The binder covers a largely hydrophobic, methionine-rich patch of helix and loop, edged with charged side chains, on the multifunctional methyltransferase subunit TRM112-like protein of Oppiella nova. All structures and binding changes here are a model's predictions, not observations.

The target: MKLLMHNMLSSMGLQNVTVGFPLKIVANEVKDISVEFDKKFMKRIISKVDWNALRDTAAQFGVKLPTELPNGNISDELLKQIHGALMEIEIIEGKLVCPETGHEFPINNGIPNMLI

The starting antibody Fv: VH: QVQLVESGGGVVQPGRSLRLSCAASGFIFRDYGMHWVRQAPGKGLEWVAVMIDFLGFKDYVDSVKGRFTISRDNSKNTLYLQMNRLRAEDTAVYYCARGNFGKPSPSADLGERGLDVWGQGTTVTVSS VL: DIQMTQSPSSLSASVGDRVTITCRASQGINKFLGWYQQKPGKAPKRLIYAASSLQSGVPSRFSGSGSGTEFTLTISSVQPEDFVTYYCLQYLNRHFTFGGGTKVEIK

Computed backbone of the complex, before any changes:
């Protein structure tokens, strides 16, 4: 599971869950992977990402991102850091945990199972 | 103008293969998940497959797993469905559809993540 | 997979009638439900997203309600062009499921 996918997942399908985001990650196996940097795609996807969730999750995996996105133009250096966080960390084995109920969703072979 | 155009349908015998194409225009193709949906004659809609390329994600309805492969070429703005070992029950109109998406936070518009744009379909007939 | 049970499978109505169509999910899907209209020989068209949000350009006589497992499409006053087939779609996860459809027929 890439962190871009994590940023798009919630447990809002559970009964009595109103927030359900971000899901907590318990990682048992993680790999660094190489993904081609696409500057234009990164510029477009940033507006669709919850920055606070990405920043805090990236820190869990040793990637330090700014507390807030800079106003105005984002440097190529920062875009490459965001690309690294979103696309180049892969959780192979582990689980996602609902922050409200503690319900667990397994991650096996990089694929989160979000069925209840 | 957002447009999806399917092609590659035809009449084939059981056990044969067919490749469907869906040409996309009027939007940034690589930014969207893409889906196949089919409809057998006189029957309802059945979701078949999805590809969200930037997530490295594919999934299929159980009845086609191991036989169908979804793929795309972002440089050609084209989605594909490779259909192998075709059966009579695969006879349908096949639609290409665009999957919109957004962040799942409580402040986000969660409703934009559905099938928002459809092609007109291409017909596949599997008969002996 | 999340099963979607759509009812009724068909119904008859007169122009001006109020029509109600129901979908039930086998598990909670929050508000991740869409309603689609399909005319004969045409591709489906989205009417409603997020259970209750009206798609741009769709007449206000269409409305949706529900969350969790129970959902309803309502046509407040059926028009001649509305005697077609309707489907619900759950899109909670990346594996989607349609309801079986409802054909609305003229009485």
């Amino acid at each position: 599971m890439k962190l871009l996918m994590h940023n798009m997942l919630s447990s809002m399908g559970l009964q009595n869950v109103t927030v359900g985001f971000p899901l907590k990650i318990v990682a048992n196996e993680v790999k660094d992977i190489s993904v081609e940097f696409d500057k234009k795609f990164m510029k477009r996807i940033i507006s669709k990402v919850d920055w606070n969730a990405l920043r805090d999750t990236a820190a869990q995996f040793g990637v330090k991102l700014p507390t807030e996105l800079p106003n105005g133009n984002i440097s190529d250096e920062l875009l490459k850091q965001i690309h690294g966080a979103l696309m180049e960390i892969e959780i192979i084995e582990g689980k996602l945990v609902c922050p409200e109920t503690g319900h667990e969703f397994p991650i096996n072979n990089g694929i989160p199972n979000m069925l209840i | 103008q957002v447009q999806l155009v399917e092609s590659g349908g035809g009449v084939v015998q059981p056990g044969r293969s067919l490749r469907l194409s869906c040409a996309a225009s009027g939007f940034i193709f690589r930014d969207y998940g893409m889906h196949w949906v089919r409809q057998a004659p006189g029957k309802g809609l059945e979701w078949v497959a999805v590809m969200i390329d930037f997530l490295g994600f594919k999934d299929y309805v159980d009845s086609v797993k191991g036989r169908f492969t979804i793929s795309r070429d972002n440089s050609k703005n084209t989605l594909y469905l490779q259909m192998n070992r075709l059966r009579a029950e695969d006879t349908a109109v096949y639609y290409c559809a665009r999957g919109n998406f957004g962040k799942p936070s409580p402040s986000a518009d969660l409703g934009e993540r559905g099938l928002d744009v459809w092609g007109q379909g291409t017909t596949v007939t599997v008969s002996s | 997979d999340i099963q979607m049970t759509q009812s009724p499978s068909s119904l008859s109505a007169s122009v001006g009638d109020r029509v109600t169509i129901t979908c039930r999910a086998s598990q909670g899907i929050n508000k991740f439900l869409g309603w689609y209209q399909q005319k004969p020989g045409k591709a489906p068209k989205r009417l409603i997203y997020a259970a209750s949000s009206l798609q741009s350009g769709v007449p206000s006589r269409f409305s949706g309600s529900g969350s969790g497992t129970e959902f309803t499409l309502t046509i407040s006053s059926v028009q001649p062009e509305d005697f077609v087939t309707y489907y619900c779609l759950q899109y909670l996860n990346r594996h989607f499921t349609f309801g079986g459809g409802t054909k609305v027929e003229i009485k």

Numbering is sequential along each chain. H: and L: mark the binder's heavy and light chains, and target residues have no prefix.

Would H:F54Y, H:L55F and H:F57L strengthen the grip? The original CDR-H2 side chains rest on F41, on L4, M5 and M8, and on M5, respectively. No, the predicted grip is far weaker. No reliable pose emerges, perhaps because added bulk at H:54 and H:55 crowds the helices.

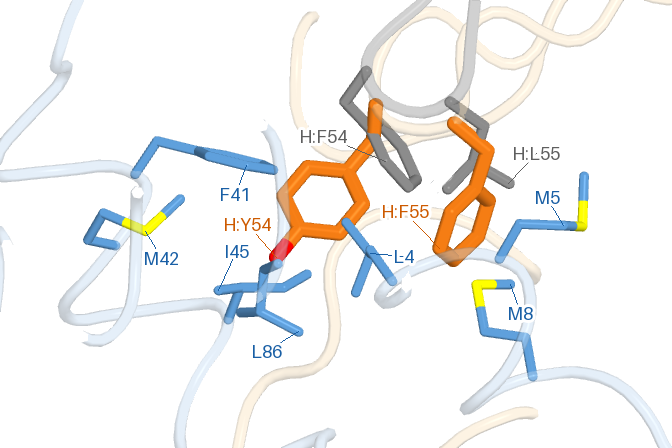
H:L55F and H:F54Y overlaid on the earlier pose near L4, M5, M8 and F41, with old side chains gray, new ones orange and target residues blue. The close-ups each come from a single predicted structure, whose polar contacts are dashed; the discussion ignores those that don't recur across predictions.

Are H:R30I, H:D31Q and L:N30T worth making? H:R30 forms a salt bridge with D38, H:D31 forms one with R44, and L:N30 touches M12. Probably not, as binding is predicted to fall sharply. The model cannot place this variant confidently, and removing both charge pairs is a plausible cause.

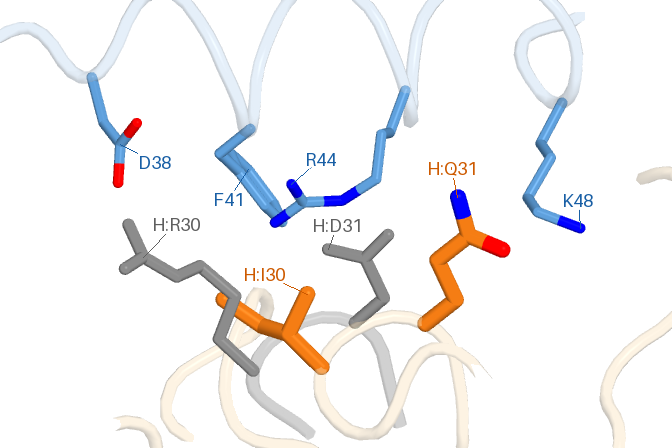
H:D31Q and H:R30I near D38, F41 and R44.

Does a variant with H:F57L, H:K103Y and L:N93E bind less well than the current lead? H:F57 lies against M5 and H:K103 against D50, while L:N93 grazes M114. No, it is predicted to bind about as well, and the lead stays. Both new heavy-chain residues only brush the target, but L:E93 meets M114 and L115, so losses and gains may cancel.

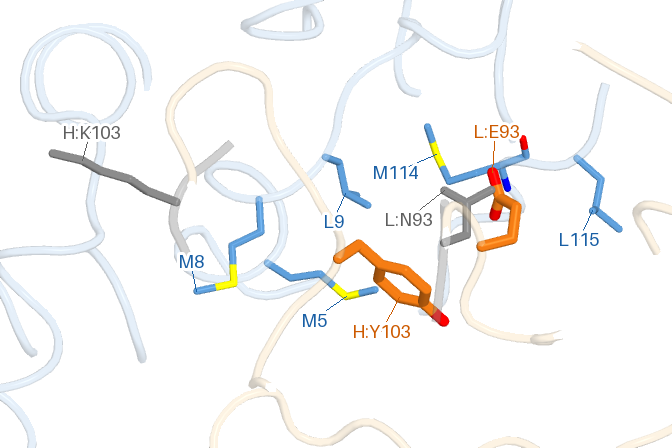
H:K103Y and L:N93E near M8, M114 and L115, with the old binder overlaid on the new pose.

Do H:L55M, H:K103Y and L:L92N hurt binding? They replace contacts with the L4, M5 and M8 cluster, D50 and G13, respectively. Yes, predicted binding suffers badly, with no dependable pose. Since H:K103Y was tolerated in the previous step, suspicion falls on the two lost leucines.

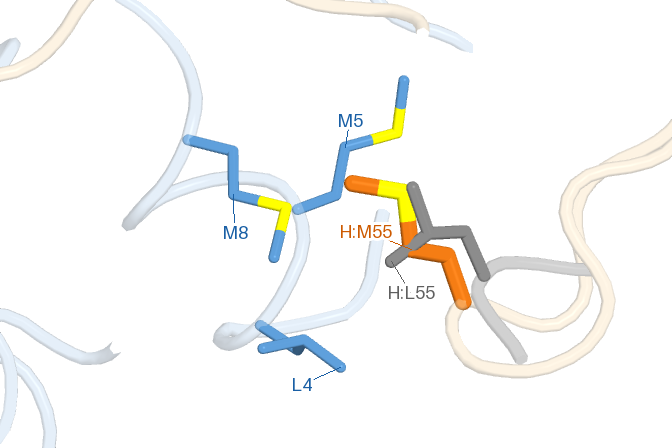
H:L55M beside L4, M5 and M8.

Would H:D31H, H:F101T and H:K103Q tighten the hold? H:D31 pairs with R44, H:F101 nestles among M8, I45 and K48, and H:K103 meets D50. No, the modelled hold is much looser and the pose uncertain. Threonine probably cannot fill the ring's space, and histidine lacks the negative charge that suits R44.

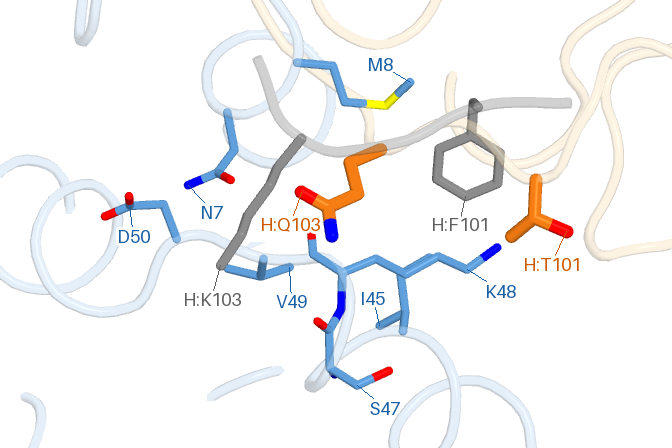
H:K103Q and H:F101T overlaid on the earlier pose near M8, I45, K48 and D50.

Is it worth trying H:K103H, H:P104M and L:R94Q? H:K103 touches D50, H:P104 covers M8, S10 and F21, and L:R94 skims M8. Probably, yes: a gain is predicted, and this becomes the current lead. H:H103 lies along K48, V49 and D50, bonding backbone to backbone with K48. H:M104 adds L9 and a similar hydrogen bond with N7, while L:Q94 makes no stable contact. Replacing proline frees a backbone NH, which may help anchor CDR-H3, though the three mutations share the credit.

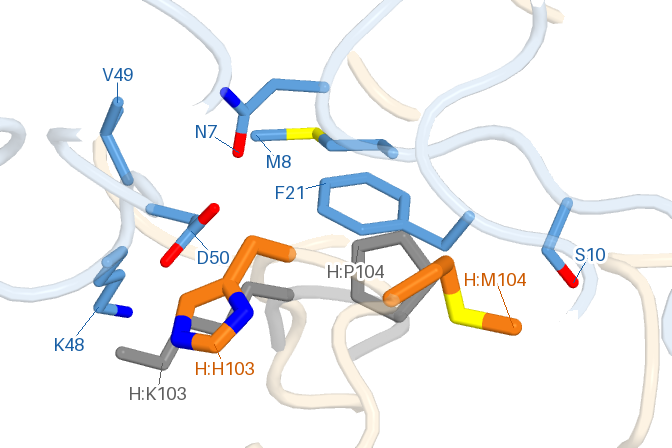
H:P104M and H:K103H among N7, M8, F21, K48 and D50.

Do H:F54L, H:F101Q and H:H103Q leave the binder behind the current lead? The outgoing rings contact L4, M8 and F41; M8, I45 and K48; and K48 through D50. Yes, far behind in predicted binding. No trustworthy pose remains, plausibly because too much flat packing surface disappears at once.

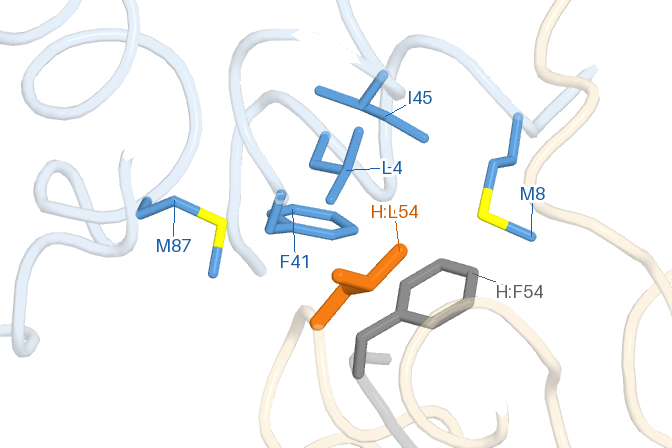
H:F54L near L4, M8 and F41.

Is binding harmed by H:I28D, H:G102L and H:R113Y? H:I28 leans on R44, H:G102 grazes M8 and K48, and H:R113 has no lasting contact. Yes, predicted binding drops. H:D28 gains a salt bridge with R44, H:L102 meets K48, and H:Y113 stays clear. However, H:R30 leaves F41 and sits near the like-charged R44, which may offset those gains.

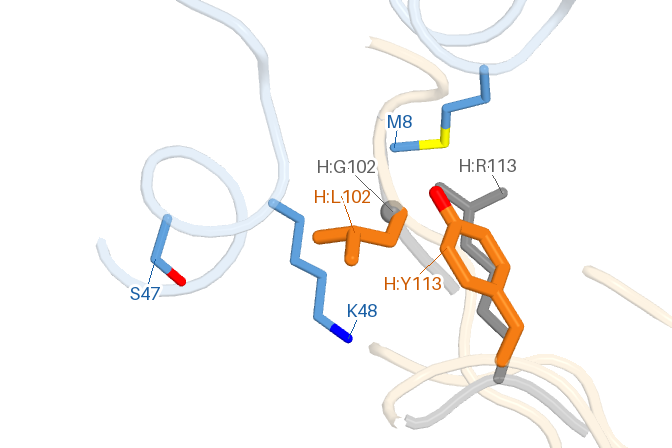
H:G102L and H:R113Y, with M8, S47 and K48.

Would H:R30M, H:F54H and H:L55I strengthen the grip? H:R30 pairs with D38 and touches F41, while H:F54 and H:L55 share L4 and M8, reaching F41 and M5 respectively. Yes, modelled binding strengthens, and this is the new lead. H:M30 and H:H54 both rest on F41. H:I55 moves to V35 and M87 and makes a backbone hydrogen bond to K2. Nearby, H:I52 picks up M8 and the H:D31 backbone bonds to K48. A better-seated CDR-H2 seems to outweigh the lost salt bridge.

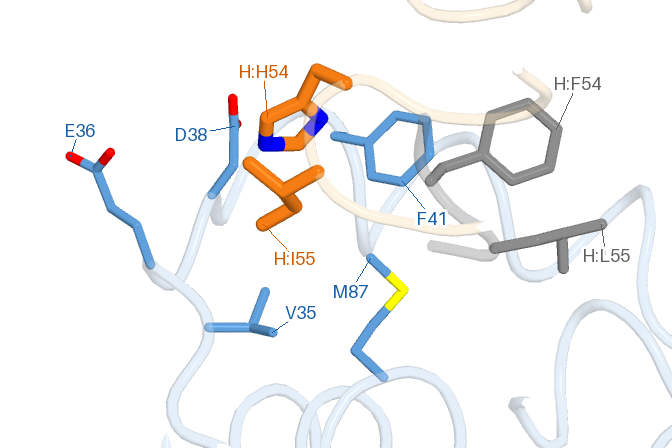
H:L55I and H:F54H near V35, F41 and M87, with the old binder overlaid on the new pose.

What about H:H54Y, L:Q27L and L:F32Q: worth it? H:H54 touches F41, L:F32 touches M12, and L:Q27 lies on L115 and I116, bonding to the latter's backbone. Probably not, since a steep fall is predicted. The tyrosine reaches L4, M8 and I45 as well, but both light-chain positions nearly or wholly let go. Hydrogen bonds from H:I55 to K2 and H:N100 to K48 also vanish, likely costing more than the packing adds.

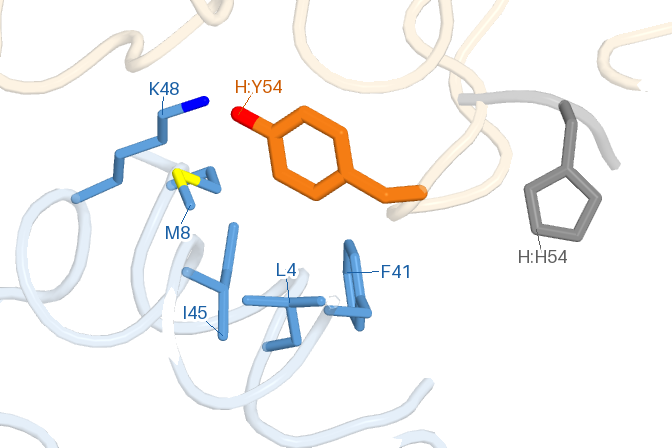
H:H54Y among L4, M8, F41 and I45, with the old binder overlaid on the new pose.

Does the H:H54F, H:G102P and L:F32Y variant bind less well than the current lead? The existing residues touch F41, skim N7, M8 and K48, and cover M12, respectively. Yes, less well by prediction. H:F54 adds L4 and H:P102 meets M8, but L:Y32 only brushes M12. The backbone bonds to K2 and K48 from H:I55 and H:D31 go, hinting that a larger ring or a rigid proline unseats the loops.

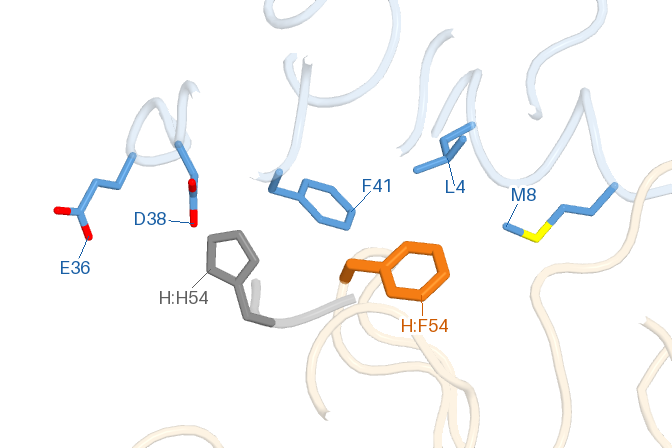
H:H54F near L4, M8 and F41.

Do H:G102N, L:F32L and L:L92S hurt binding? H:G102 lightly touches N7, M8 and K48, L:F32 sits on M12, and L:L92 grazes G13. Yes, the computed loss is large. The pose shifts: H:N102 and L:L32 make only glancing contact, L:S92 settles on G13, and L:N30 bonds to the backbones of M12 and V17. These gains apparently cannot replace the hydrogen bonds lost at K2 and K48.

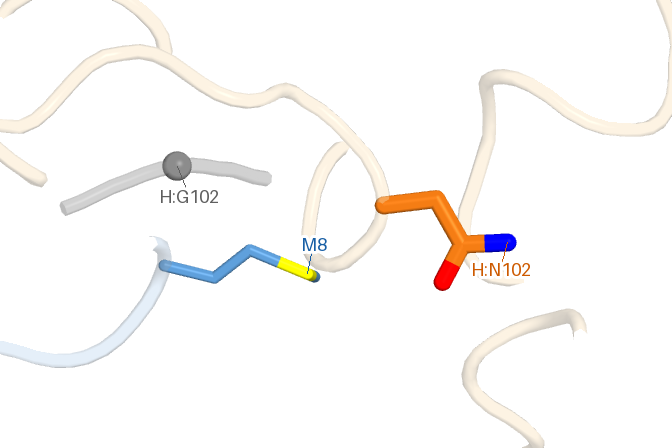
H:G102N beside M8, with the old binder overlaid on the new pose.

Would H:D31Q, H:F101Y and L:N93H firm up the hold? H:D31 engages R44 and K48, H:F101 sits among M8, I45 and K48, and L:N93 touches L9 and M114 while bonding to the S10 backbone. No, the predicted hold weakens greatly, with no credible pose. Losing the acid again, or pushing a hydroxyl into a greasy site, could be responsible.

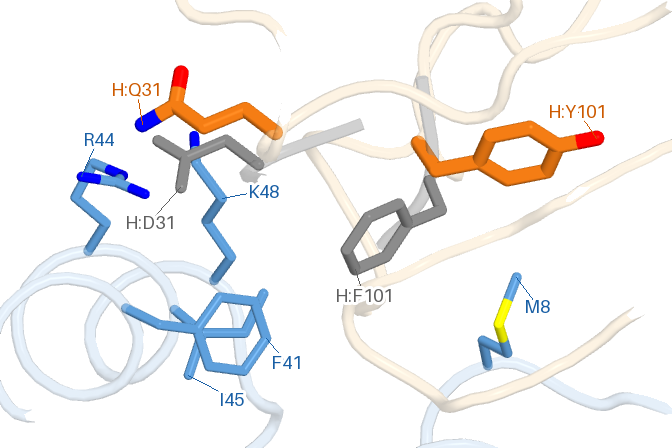
H:F101Y and H:D31Q near M8, R44, I45 and K48.

Are H:G56R, L:Q27E and L:L92I worth a try? H:G56 skims K2, L:Q27 holds L115 and I116, and L:L92 skims G13. Probably not, as binding is expected to plunge. The pose is unresolved, but arginine could repel K2, and glutamate cannot donate a side-chain hydrogen bond as glutamine can.

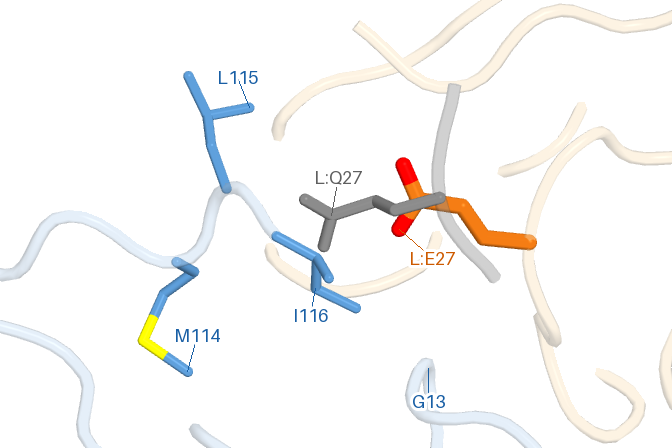
L:Q27E near M114, L115 and I116.

Does a binder with H:G56T, H:K58R and H:L110E trail the current lead? Of the original three, only H:G56 reaches the target, grazing K2. Yes, by a wide predicted margin. The mutated positions gain no contacts. H:E112 finds a salt bridge with K48, but H:I52 leaves M8, and H:D31 and H:I55 lose their backbone bonds. CDR-H2 may need glycine's flexibility.

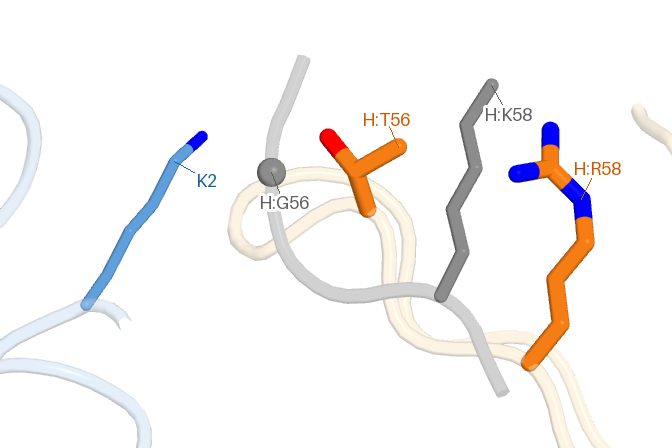
H:G56T and H:K58R, with K2.

Do H:D31S, H:S105G and L:G28R damage binding? H:D31 holds R44 and K48, H:S105 touches F21 and D50, and L:G28 brushes G13. Yes, severely in the model, which finds no convincing pose. Every replacement of H:D31 has gone this way, suggesting its charge matters, although it never changes alone.

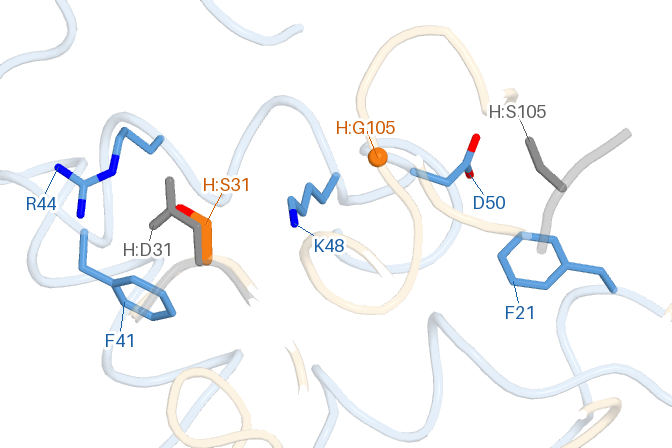
H:D31S and H:S105G overlaid on the earlier pose near F21, R44, K48 and D50.

Would H:G56A, H:F57W and L:G28A strengthen the grip? The glycines skim K2 and G13, and H:F57 rests on M5. No, the predicted grip weakens. Tryptophan extends to I111 and P112, while the alanines add little. H:I52 leaves M8, and the hydrogen bonds to K2 and I116 disappear, so the extra bulk probably displaces its neighbors.

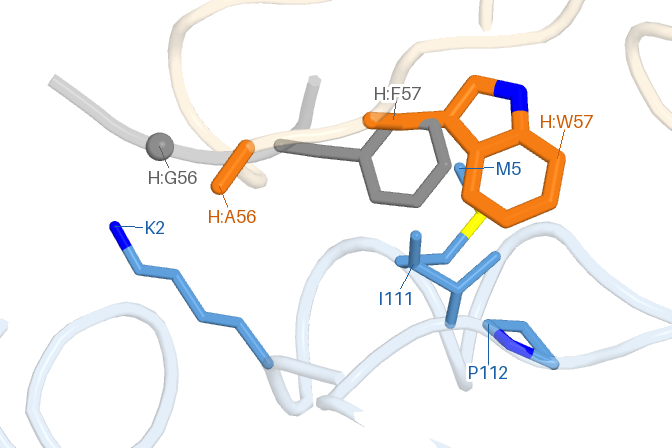
H:F57W and H:G56A near K2, M5, I111 and P112.

The best design is the lead from step nine, carrying H:R30M, H:F54H, H:L55I, H:K103H, H:P104M and L:R94Q. It is predicted to bind far better than the start, with moderate confidence in its interface.

Its sequence: VH: QVQLVESGGGVVQPGRSLRLSCAASGFIFMDYGMHWVRQAPGKGLEWVAVMIDHIGFKDYVDSVKGRFTISRDNSKNTLYLQMNRLRAEDTAVYYCARGNFGHMSPSADLGERGLDVWGQGTTVTVSS VL: DIQMTQSPSSLSASVGDRVTITCRASQGINKFLGWYQQKPGKAPKRLIYAASSLQSGVPSRFSGSGSGTEFTLTISSVQPEDFVTYYCLQYLNQHFTFGGGTKVEIK

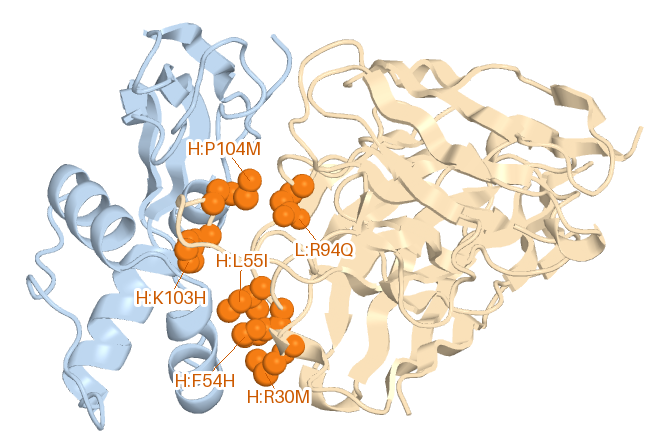
The final complex, with the target pale blue, the binder pale orange and mutated side chains as orange spheres.

With the caveat that every mutation was tested in a group, the predictions favor a snug hydrophobic core secured by backbone hydrogen bonds. In CDR-H3, that means phenylalanine at H:101 against M8 and I45, histidine at H:103 along K48 to D50, and methionine at H:104 reaching F21. Around F41, they favor methionine at H:30 and a compact histidine at H:54, with isoleucine at H:55 on V35 and M87. R44 appears to want an acid at H:31. On the light chain, the amides of L:Q27 and L:N93 suit exposed target backbone, and the L:F32 ring suits M12.

The predictions discourage replacing the glycines at H:56 and H:102, putting polar groups at H:101, and adding bulk to CDR-H2. Extra packing or a new salt bridge does not pay off in these models when it comes with the loss of the hydrogen bonds to K2 and K48.